The target is a Cro/Cl family transcriptional regulator from Enterobacterales.

Target sequence: MLKRDLISHFGTATAAAKALGVSKSTVSLWKEIVPWQYALLAEKQTDGALTFDSKSYDKTNESAA

Starting antibody Fv, with heavy (HC) and light (LC) chains each numbered sequentially: VH: QVQLVQSGAEVKKPGASVKVSCKAFGYTFTEATIHWVRQAPGQGLEWVGWILINNDFTNYAQKFQGRVTMTRDTSISTAYMELSRLRSDDTAVYYCARSPDNSYYTHYFDYWGQGTMVTVSS VL: DIQMTQSPSSVSASVGDRVTIACRASQSIRNSLNWYQQRPGKAPQLLIYAASSLQSGVPSRFSGSGSGTDFTLTINSLQPEDFATYYCQQNRPGTFTFGGGTKLEIK

Predicted complex (target, then binder):
Amino acid sequence: MLKRDLISHFGTATAAAKALGVSKSTVSLWKEIVPWQYALLAEKQTDGALTFDSKSYDKTNESAA
Amino acid sequence: QVQLVQSGAEVKKPGASVKVSCKAFGYTFTEATIHWVRQAPGQGLEWVGWILINNDFTNYAQKFQGRVTMTRDTSISTAYMELSRLRSDDTAVYYCARSPDNSYYTHYFDYWGQGTMVTVSS
Amino acid sequence: DIQMTQSPSSVSASVGDRVTIACRASQSIRNSLNWYQQRPGKAPQLLIYAASSLQSGVPSRFSGSGSGTDFTLTINSLQPEDFATYYCQQNRPGTFTFGGGTKLEIK
């Protein structure tokens, strides 16, 4: 799930953060993709209008330490 | 250092409930996911579910839907698993395990609790 | 749900041997597979993530390979501390499934 698609669905980063139960600053710190747990939550919150694609989450090189 | 410390062993009768605790040390508790995994005596590992600590979002294995509840208290850095309507085949060691949520692409359990033995007998 | 089939269920080997353990997924999980080691009476420990990536502190005699449905854990030059049970785990759909385990015993 792309972060831009999440934000576009809810209209603003603030609205997206509220829907996911997190702060706007939390959403701002995410990279290009929504973390997989929040992608699953977003799919549930939107009744599938946003979809979780497990293929986007099979890489290993994006550890923040 | 990262450490997960679980509550002590429990003995329960069929039909009762059990609540196991998992206290986290050495990292920011809200920045990770806690998984629960059980192991019956002499048997393999069975994933029960996970809880996203930051916002309390849960995902349970289908087998446990309706019998398991995972919660957390961020003020004491503690996760909980409650299993209801216990049967003898719920006898197992229950582990909590951490997965960091900064792993966007791949998920693994990097630190495990010591396990909590739950015995269900009449 | 994705089922994970591990083989063999047990293997006897000697120190210095090369051991290969197989894991098969019921559908493609690409590289979303982890390997864990569990010594008797201990919690499991992560060995390998993303099919082939070694966890920090894991000896280089451990290696993982495969993608899609068929995966292999290889232990080169078996050491006494490697006698344990090994589990594969899939993580693809936001749920997790373990294989049945492979017990590695000293011959």
């Amino acid at each position: 799930m792309l972060k831009r698609d999440l934000i576009s669905h809810f209209g603003t980063a603030t609205a997206a953060a509220k829907a996911l139960g997190v702060s706007k600053s939390t959403v701002s710190l995410w990279k290009e993709i929504v973390p997989w747990q929040y992608a699953l939550l977003a799919e549930k919150q939107t009744d599938g209008a946003l979809t979780f694609d497990s293929k986007s989450y099979d890489k290993t090189n994006e550890s923040a330490a | 250092q990262v450490q997960l410390v679980q509550s002590g062993a429990e003995v329960k009768k069929p039909g009762a409930s059990v609540k196991v605790s998992c206290k986290a040390f050495g990292y920011t508790f809200t920045e990770a996911t806690i998984h629960w995994v059980r192991q019956a005596p002499g048997q393999g590992l069975e994933w029960v579910g996970w809880i996203l600590i930051n916002n309390d979002f849960t995902n349970y294995a289908q087998k446990f839907q309706g019998r398991v509840t995972m919660t957390r208290d961020t003020s004491i850095s503690t996760a909980y698993m409650e299993l209801s309507r216990l049967r003898s085949d719920d006898t197992a060691v229950y582990y909590c395990a951490r997965s960091p949520d900064n792993s966007y692409y791949t998920h693994y359990f990097d630190y495990w609790g010591q396990g909590t033995m739950v015995t269900v007998s009449s | 749900d994705i089922q994970m089939t591990q083989s063999p269920s047990s293997v006897s080997a000697s120190v210095g041997d090369r051991v290969t353990i197989a894991c098969r997924a019921s559908q493609s999980i690409r590289n979303s597979l982890n390997w864990y080691q569990q010594r008797p009476g201990k919690a499991p420990q992560l060995l390998i993530y993303a099919a082939s990536s070694l966890q920090s502190g894991v000896p280089s005699r451990f290696s993982g390979s495969g993608s899609g449905t068929d995966f292999t854990l290889t232990i080169n030059s078996l050491q006494p501390e490697d006698f344990a049970t090994y589990y594969c785990q899939q993580n693809r759909p936001g749920t997790f499934t373990f294989g049945g385990g492979t017990k590695l015993e000293i011959k």

All structures and outcomes here are a structural model's predictions, untested by experiment.

## Mutant 1: Three loops at once

Problem: What happens when HC W50V, HC Y105Q and LC G94W come together?

Solution: A large predicted loss, so the starting design remains the template. HC Trp50 normally rests against target Trp36, Gln37 and Leu40, and HC Tyr105 against target Tyr57 and Lys59. Both rings go, while tiny LC Gly94, beside target Trp36 and Leu40, becomes bulky. The model cannot place this mutant reliably, so lost packing and crowding are only possible causes.

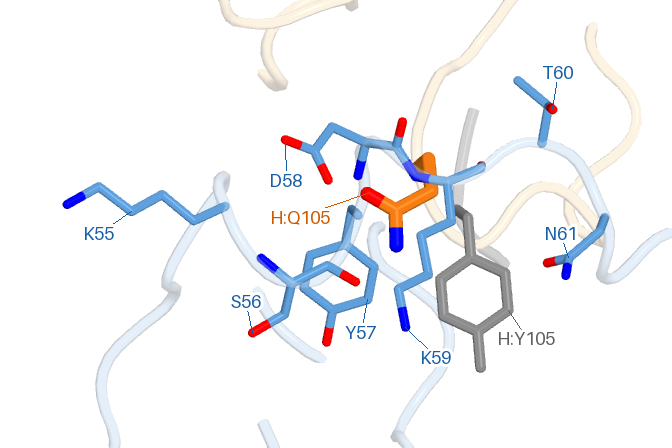
HC Y105Q overlaid on the template's pose near target Tyr57 and Lys59, with the old side chain gray, the new one orange and target residues blue. Here and below, any dashes link polar atoms that lie close in one sampled model; the description keeps to bonds found in a majority of the models.

## Mutant 2: Smaller relatives

Problem: How do the conservative changes HC F57L and HC T106S fare?

Solution: The calculation disfavors them. HC Phe57 covers target Leu40 and Leu41, whereas HC Thr106 only grazes target Lys59. That makes the missing ring the likelier cause, but the changes are not separated and the mutant's placement is uncertain.

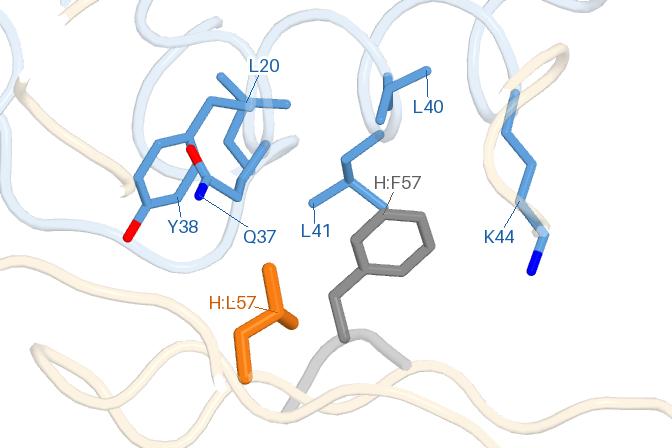
HC F57L beside target Leu40 and Leu41.

## Mutant 3: A tyrosine's hydroxyl

Problem: What does HC Y105F do alone?

Solution: The prediction holds level, and the template stays. Phenylalanine lies against target Tyr57 and Lys59 just as tyrosine does, suggesting that the hydroxyl adds little.

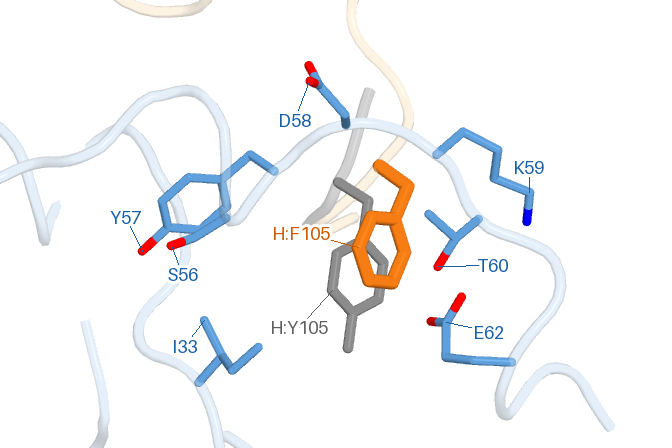
HC Y105F with target Tyr57 and Lys59.

## Mutant 4: Serine in CDR-L1

Problem: Does LC N31S make a difference?

Solution: By the model, binding is about as likely as before. LC Asn31 merely brushes target Asp58 and Lys59, and serine makes no consistent contact, so there seems little to lose.

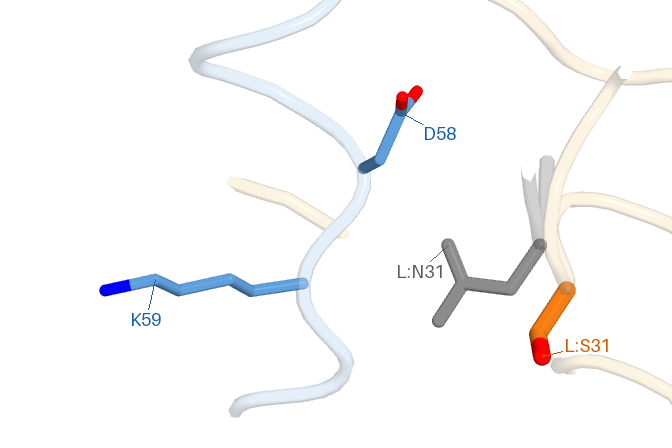
LC N31S near target Asp58 and Lys59.

## Mutant 5: Valine and lysine

Problem: What comes of pairing HC N102V with LC R30K?

Solution: Neither a predicted gain nor a loss. LC Lys30 gives up arginine's contact with target Lys55 but keeps the salt bridge to target Asp58, so either positive side chain may serve. HC position 102 has no stable target contact before or after.

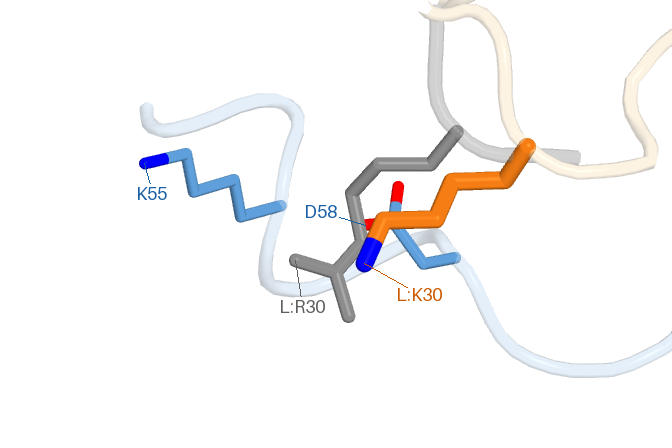
LC R30K with target Lys55 and Asp58.

## Mutant 6: Neighboring tyrosines

Problem: How does the interface respond to HC Y104D and HC Y105T?

Solution: The pair is expected to hurt. HC Tyr104 spans target Lys31, Ile33, Val34 and Pro35, and aspartate trades all that for a salt bridge to Lys31. HC Thr105 loses target Tyr57 and scarcely reaches Lys59. The antibody shifts, breaking contacts with target Gly21 and Ser54. A new charge pair apparently cannot make up for losing both rings.

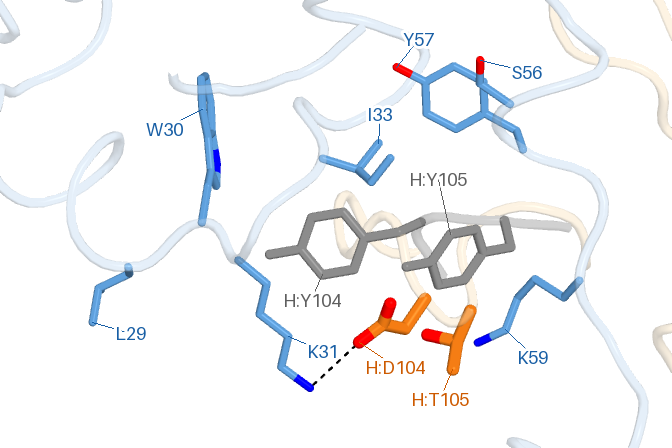
HC Y104D and Y105T with target Lys31, Ile33, Tyr57 and Lys59.

## Mutant 7: A ring in CDR-H2

Problem: What is the effect of HC L52F?

Solution: This mutant is less likely to bind, by the model. Phenylalanine meets target Gln37 and Tyr38 as leucine does, but HC Asn55 loses its hold on target Leu20 and Gly21, and LC Arg92 its hydrogen bond to target Ser54. The larger side chain may disturb the wider fit.

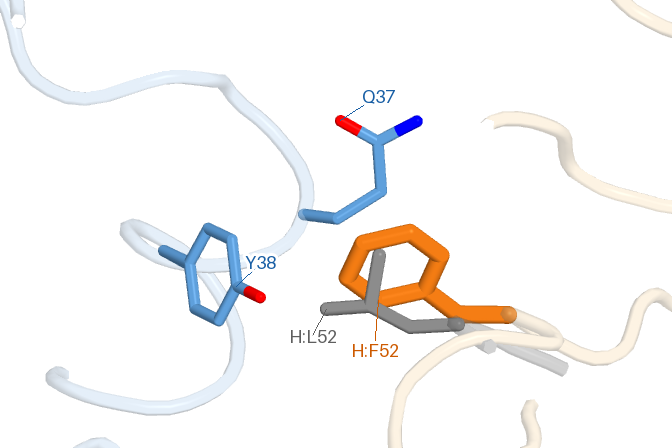
HC L52F against target Gln37 and Tyr38.

## Mutant 8: A framework position

Problem: Does LC Y49N, outside the loops, matter?

Solution: The calculation is indifferent, leaving the starting design as the template. Asparagine hydrogen-bonds to target Lys59, where tyrosine has no lasting contact. Such a bond may only repay the cost of taking both groups away from water.

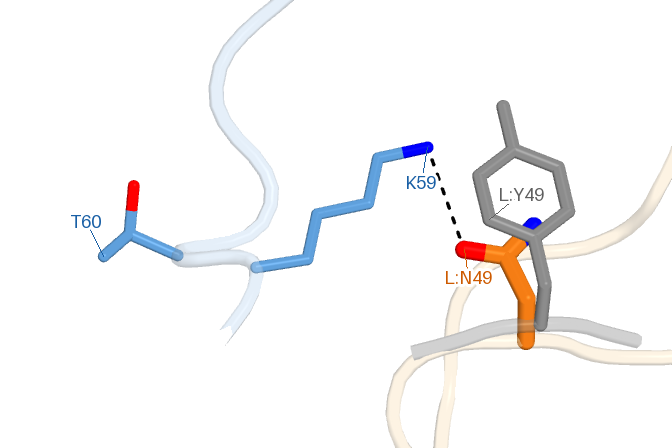
LC Y49N near target Lys59 and Thr60.

## Mutant 9: Histidine to arginine

Problem: How does HC H107R fare?

Solution: A large predicted gain makes this the new template. Histidine touches and hydrogen-bonds to target Trp36. Arginine still lies against Trp36, but also reaches target Tyr57 and hydrogen-bonds to its backbone, while HC Tyr105 picks up target Asp58. Arginine probably suits this spot because it can lie along aromatic rings while donating a hydrogen bond from its distant tip.

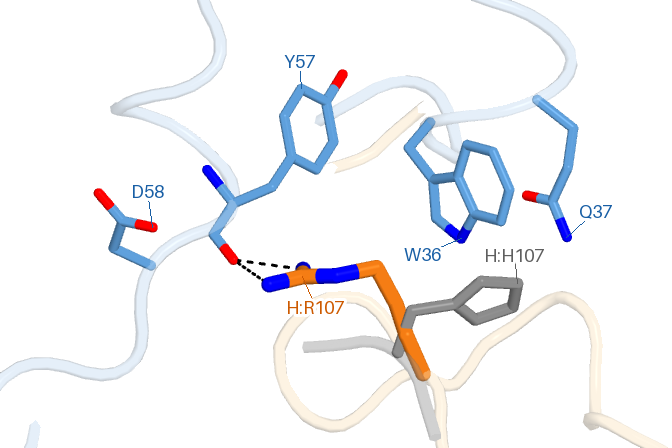
HC H107R with target Trp36 and Tyr57.

## Mutant 10: Hydrophobic side chains in CDR-H3

Problem: What do HC N102Y, S103L and Y105F do together?

Solution: They are favored by the calculation, and all join the template. HC Phe105 adds target Ile33 to its contacts with Tyr57, Asp58 and Lys59, although LC Arg30 loses target Lys55. HC position 102 still lacks a stable partner, and 103 still only skims target Trp36. Since Y105F alone is neutral in the starting design, the contacts do not settle which change deserves credit.

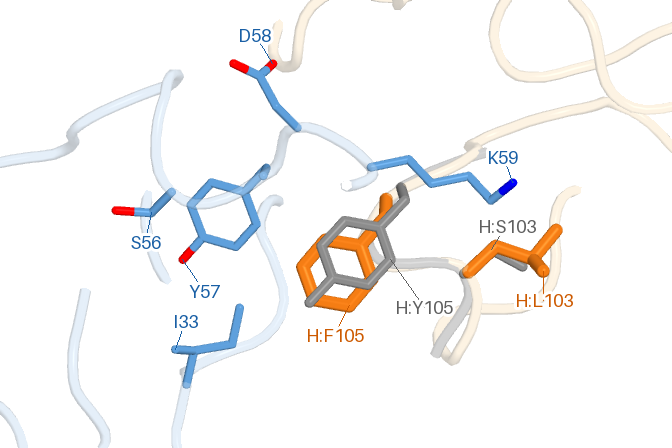
HC Y105F and S103L with target Ile33, Tyr57, Asp58 and Lys59.

## Mutant 11: Branched side chains

Problem: What follows from HC L103I plus LC G94V?

Solution: A predicted loss. HC Ile103, like leucine, hardly meets the target, while LC Val94 gains packing against target Leu40 and Phe52 that glycine lacks. Other contacts reshuffle: CDR-H2 forms new hydrogen bonds, HC Trp50 trades target Gln37 for Leu40, and HC Phe105 loses target Ile33. This mixed picture does not explain the result.

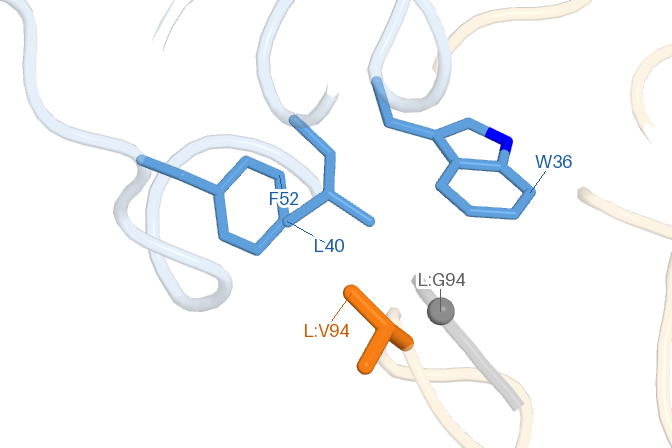
LC G94V among target Trp36, Leu40 and Phe52.

## Mutant 12: Polar to nonpolar

Problem: What happens with HC N55A and LC R92L?

Solution: By the model, this mutant is more likely to bind, and it becomes the template. HC Ala55 gives up a hydrogen bond to the target Leu20 backbone and packing against Gly21, leaving only glancing contacts. LC Leu92 abandons arginine's bonds to target Ser54 and Asp58. However, HC Asn54 now hydrogen-bonds to target Thr26, LC Arg30 takes over Ser54, and HC Phe105 reaches target Glu62. The benefit may come from letting these other residues settle, though neither change is isolated.

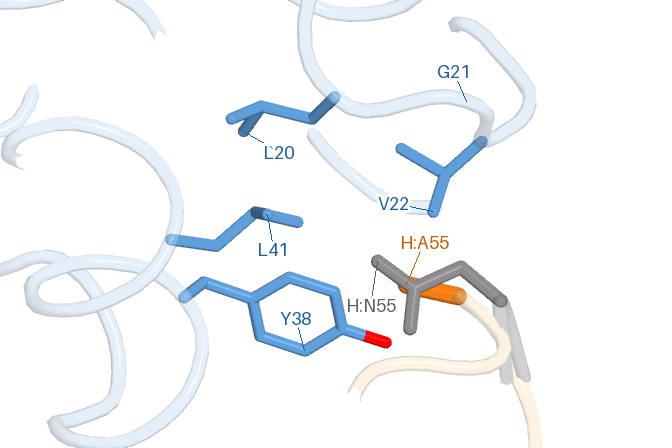
HC N55A near target Leu20, Gly21, Val22 and Tyr38.

## Mutant 13: Glutamate in CDR-H3

Problem: How does HC Y104E compare with the template?

Solution: It is a computed tie and is not carried forward. Glutamate loses tyrosine's contact with target Ile33, keeps Pro35 and hydrogen-bonds to the Trp36 backbone. A ring therefore seems optional here, hinting that mutant 6 suffers from aspartate's shorter reach or from its change at HC 105.

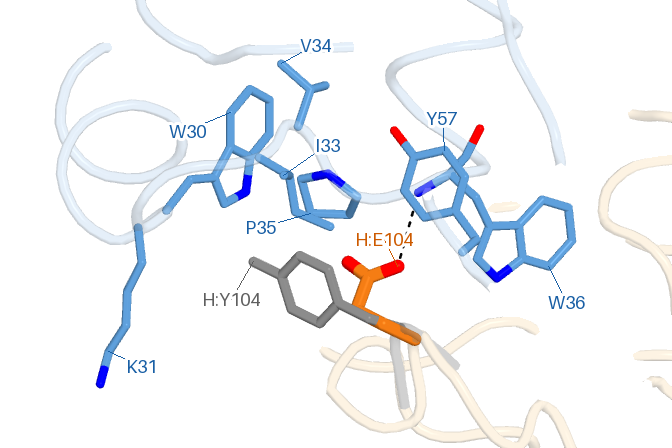
HC Y104E with target Ile33, Pro35 and Trp36.

## Mutant 14: Aspartate and serine

Problem: What do HC N54D and HC A55S bring?

Solution: They are strongly disfavored by the calculation. HC Asn54 hydrogen-bonds to target Thr26 and Tyr38; aspartate keeps Thr26 and touches Val22 but loses the Tyr38 bond. Serine, like alanine, makes only faint contacts. Suspicion falls on placing a negative charge against a partly hydrophobic patch, though N54D is not tested alone.

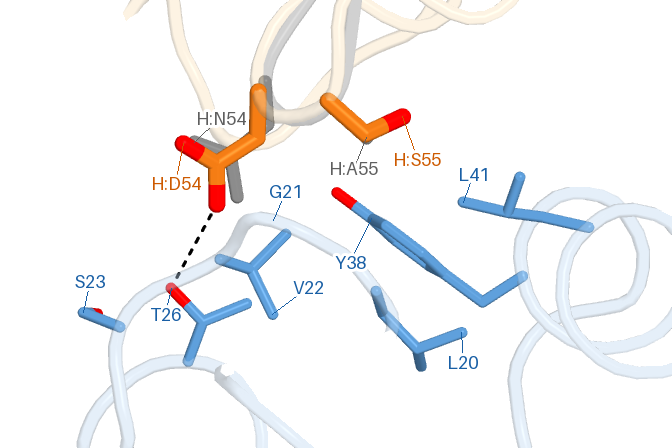
HC N54D and A55S near target Val22, Thr26 and Tyr38.

## Mutant 15: Asparagine, proline and phenylalanine

Problem: How do HC A55N, Y104P and R107F work in combination?

Solution: They are expected to hurt badly. HC Asn55 regains its bond to the target Leu20 backbone, and HC Pro104 keeps target Ile33 but loses Pro35. HC Phe107 touches target Trp36 and Tyr57 yet cannot supply arginine's backbone hydrogen bond. HC Asp101 also loses its bond to target Gln37. The missing bonds and proline's constraint on the loop could all contribute.

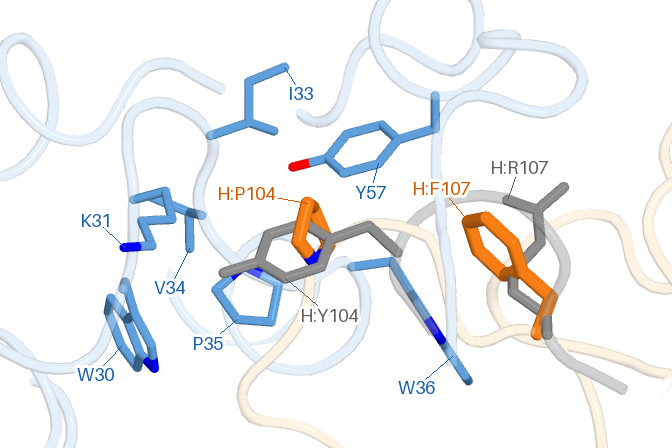
HC Y104P and R107F with target Ile33, Pro35, Trp36 and Tyr57.

## Mutant 16: Adjacent phenylalanines

Problem: Do HC Y102F and HC L103F move the prediction?

Solution: The predicted effect is negligible, and the template stands. With either residue, HC 102 finds no regular partner and HC 103 only grazes target Trp36, consistent with peripheral roles.

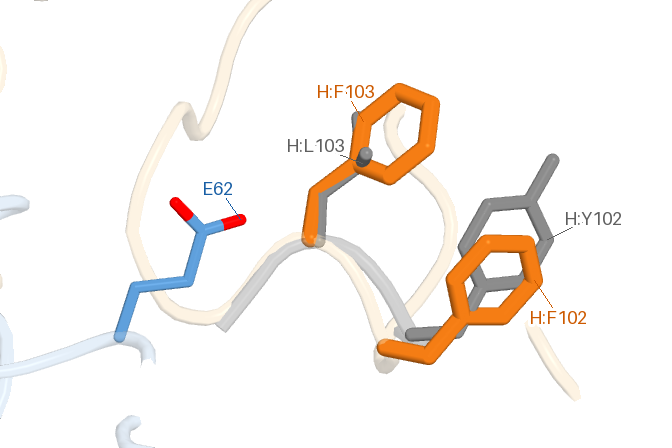
HC L103F and Y102F with target Glu62.

## Mutant 17: Larger polar side chains

Problem: What results from HC T33H with HC A55Q?

Solution: The model makes binding less likely. HC His33 touches target Gln37 without threonine's hydrogen bond, and HC Asp101 loses its bond there too. HC Gln55 engages target Leu20, Gly21 and Leu41 more closely than alanine, while HC Asn54 swaps its bond to target Thr26 for one to the Gly21 backbone. The disrupted hydrogen bonds may outweigh the added packing.

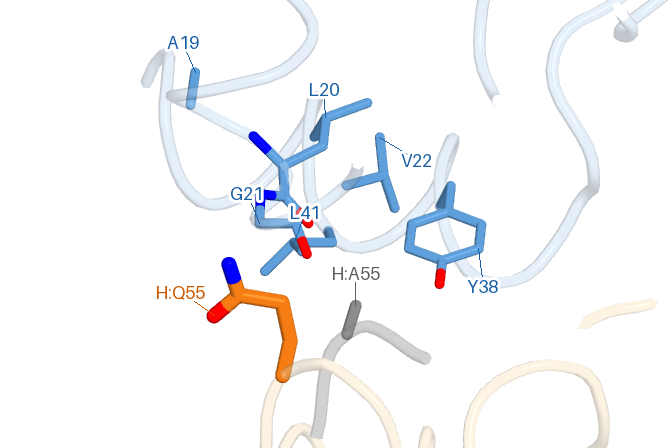
HC A55Q against target Leu20, Gly21 and Leu41.

## Mutant 18: Arginine to serine

Problem: What does HC R107S do?

Solution: It gives a predicted loss. Serine hydrogen-bonds to target Trp36 but forfeits arginine's packing there and its bond to the target Tyr57 backbone. Bonds to target Gln37 and Ser54 also vanish, although HC Tyr104 gains contacts. As with histidine, bonding to Trp36 seems a poor substitute for arginine's reach.

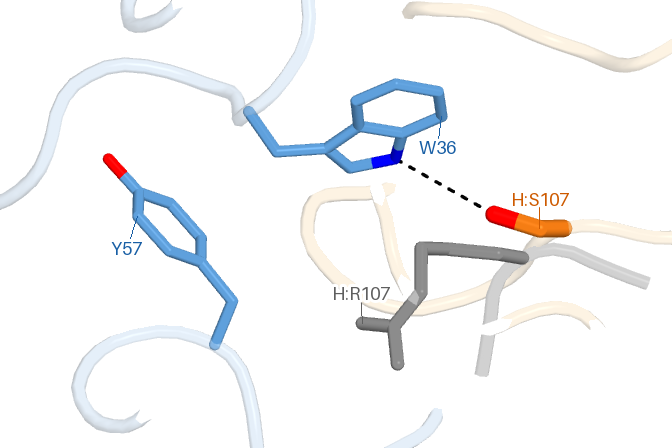
HC R107S with target Trp36 and Tyr57.

## What this target wants

The best design is mutant 12, far more likely to bind than the start, by the model. It carries HC N55A, N102Y, S103L, Y105F and H107R, plus LC R92L.

Final sequence: VH: QVQLVQSGAEVKKPGASVKVSCKAFGYTFTEATIHWVRQAPGQGLEWVGWILINADFTNYAQKFQGRVTMTRDTSISTAYMELSRLRSDDTAVYYCARSPDYLYFTRYFDYWGQGTMVTVSS VL: DIQMTQSPSSVSASVGDRVTIACRASQSIRNSLNWYQQRPGKAPQLLIYAASSLQSGVPSRFSGSGSGTDFTLTINSLQPEDFATYYCQQNLPGTFTFGGGTKLEIK

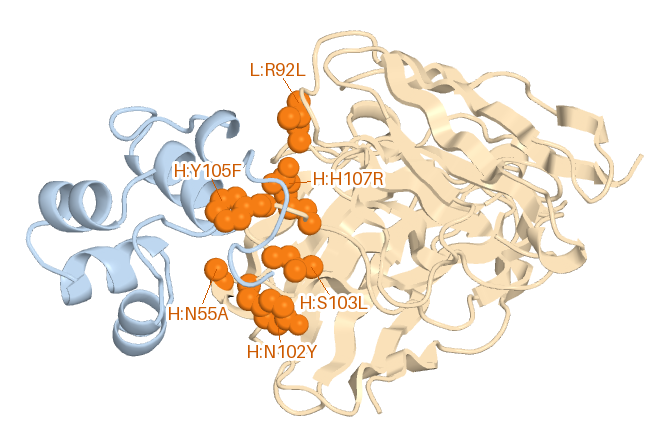
The final complex, with the target pale blue, the antibody pale orange and side chains that differ from the start as orange spheres.

The predictions most clearly favor arginine at HC 107, lying against target Trp36 and bonding to the Tyr57 backbone. HC Trp50, LC Pro93 and LC Phe96 surround the same tryptophan with nonpolar surface. Rings also appear preferred at HC 57, over target Leu40 and Leu41, and at HC 105, over target Tyr57 and Lys59, although that evidence comes from combined changes. At HC 52, leucine is favored over the bulkier phenylalanine.

The favored polar contacts join HC Thr33 and Asp101 to target Gln37, a neutral HC Asn54 to target Thr26 and Tyr38, and a positive residue at LC 30 to target Asp58. Small HC Ala55 and nonpolar LC Leu92 are favored as a pair. HC 102 to 104, LC 31 and LC 49 tolerate some variation.

The predictions argue against stripping several aromatic contacts at once, shortening HC Arg107, or disturbing the hydrogen bonds around target Gln37 and Tyr38, even in exchange for new contacts elsewhere.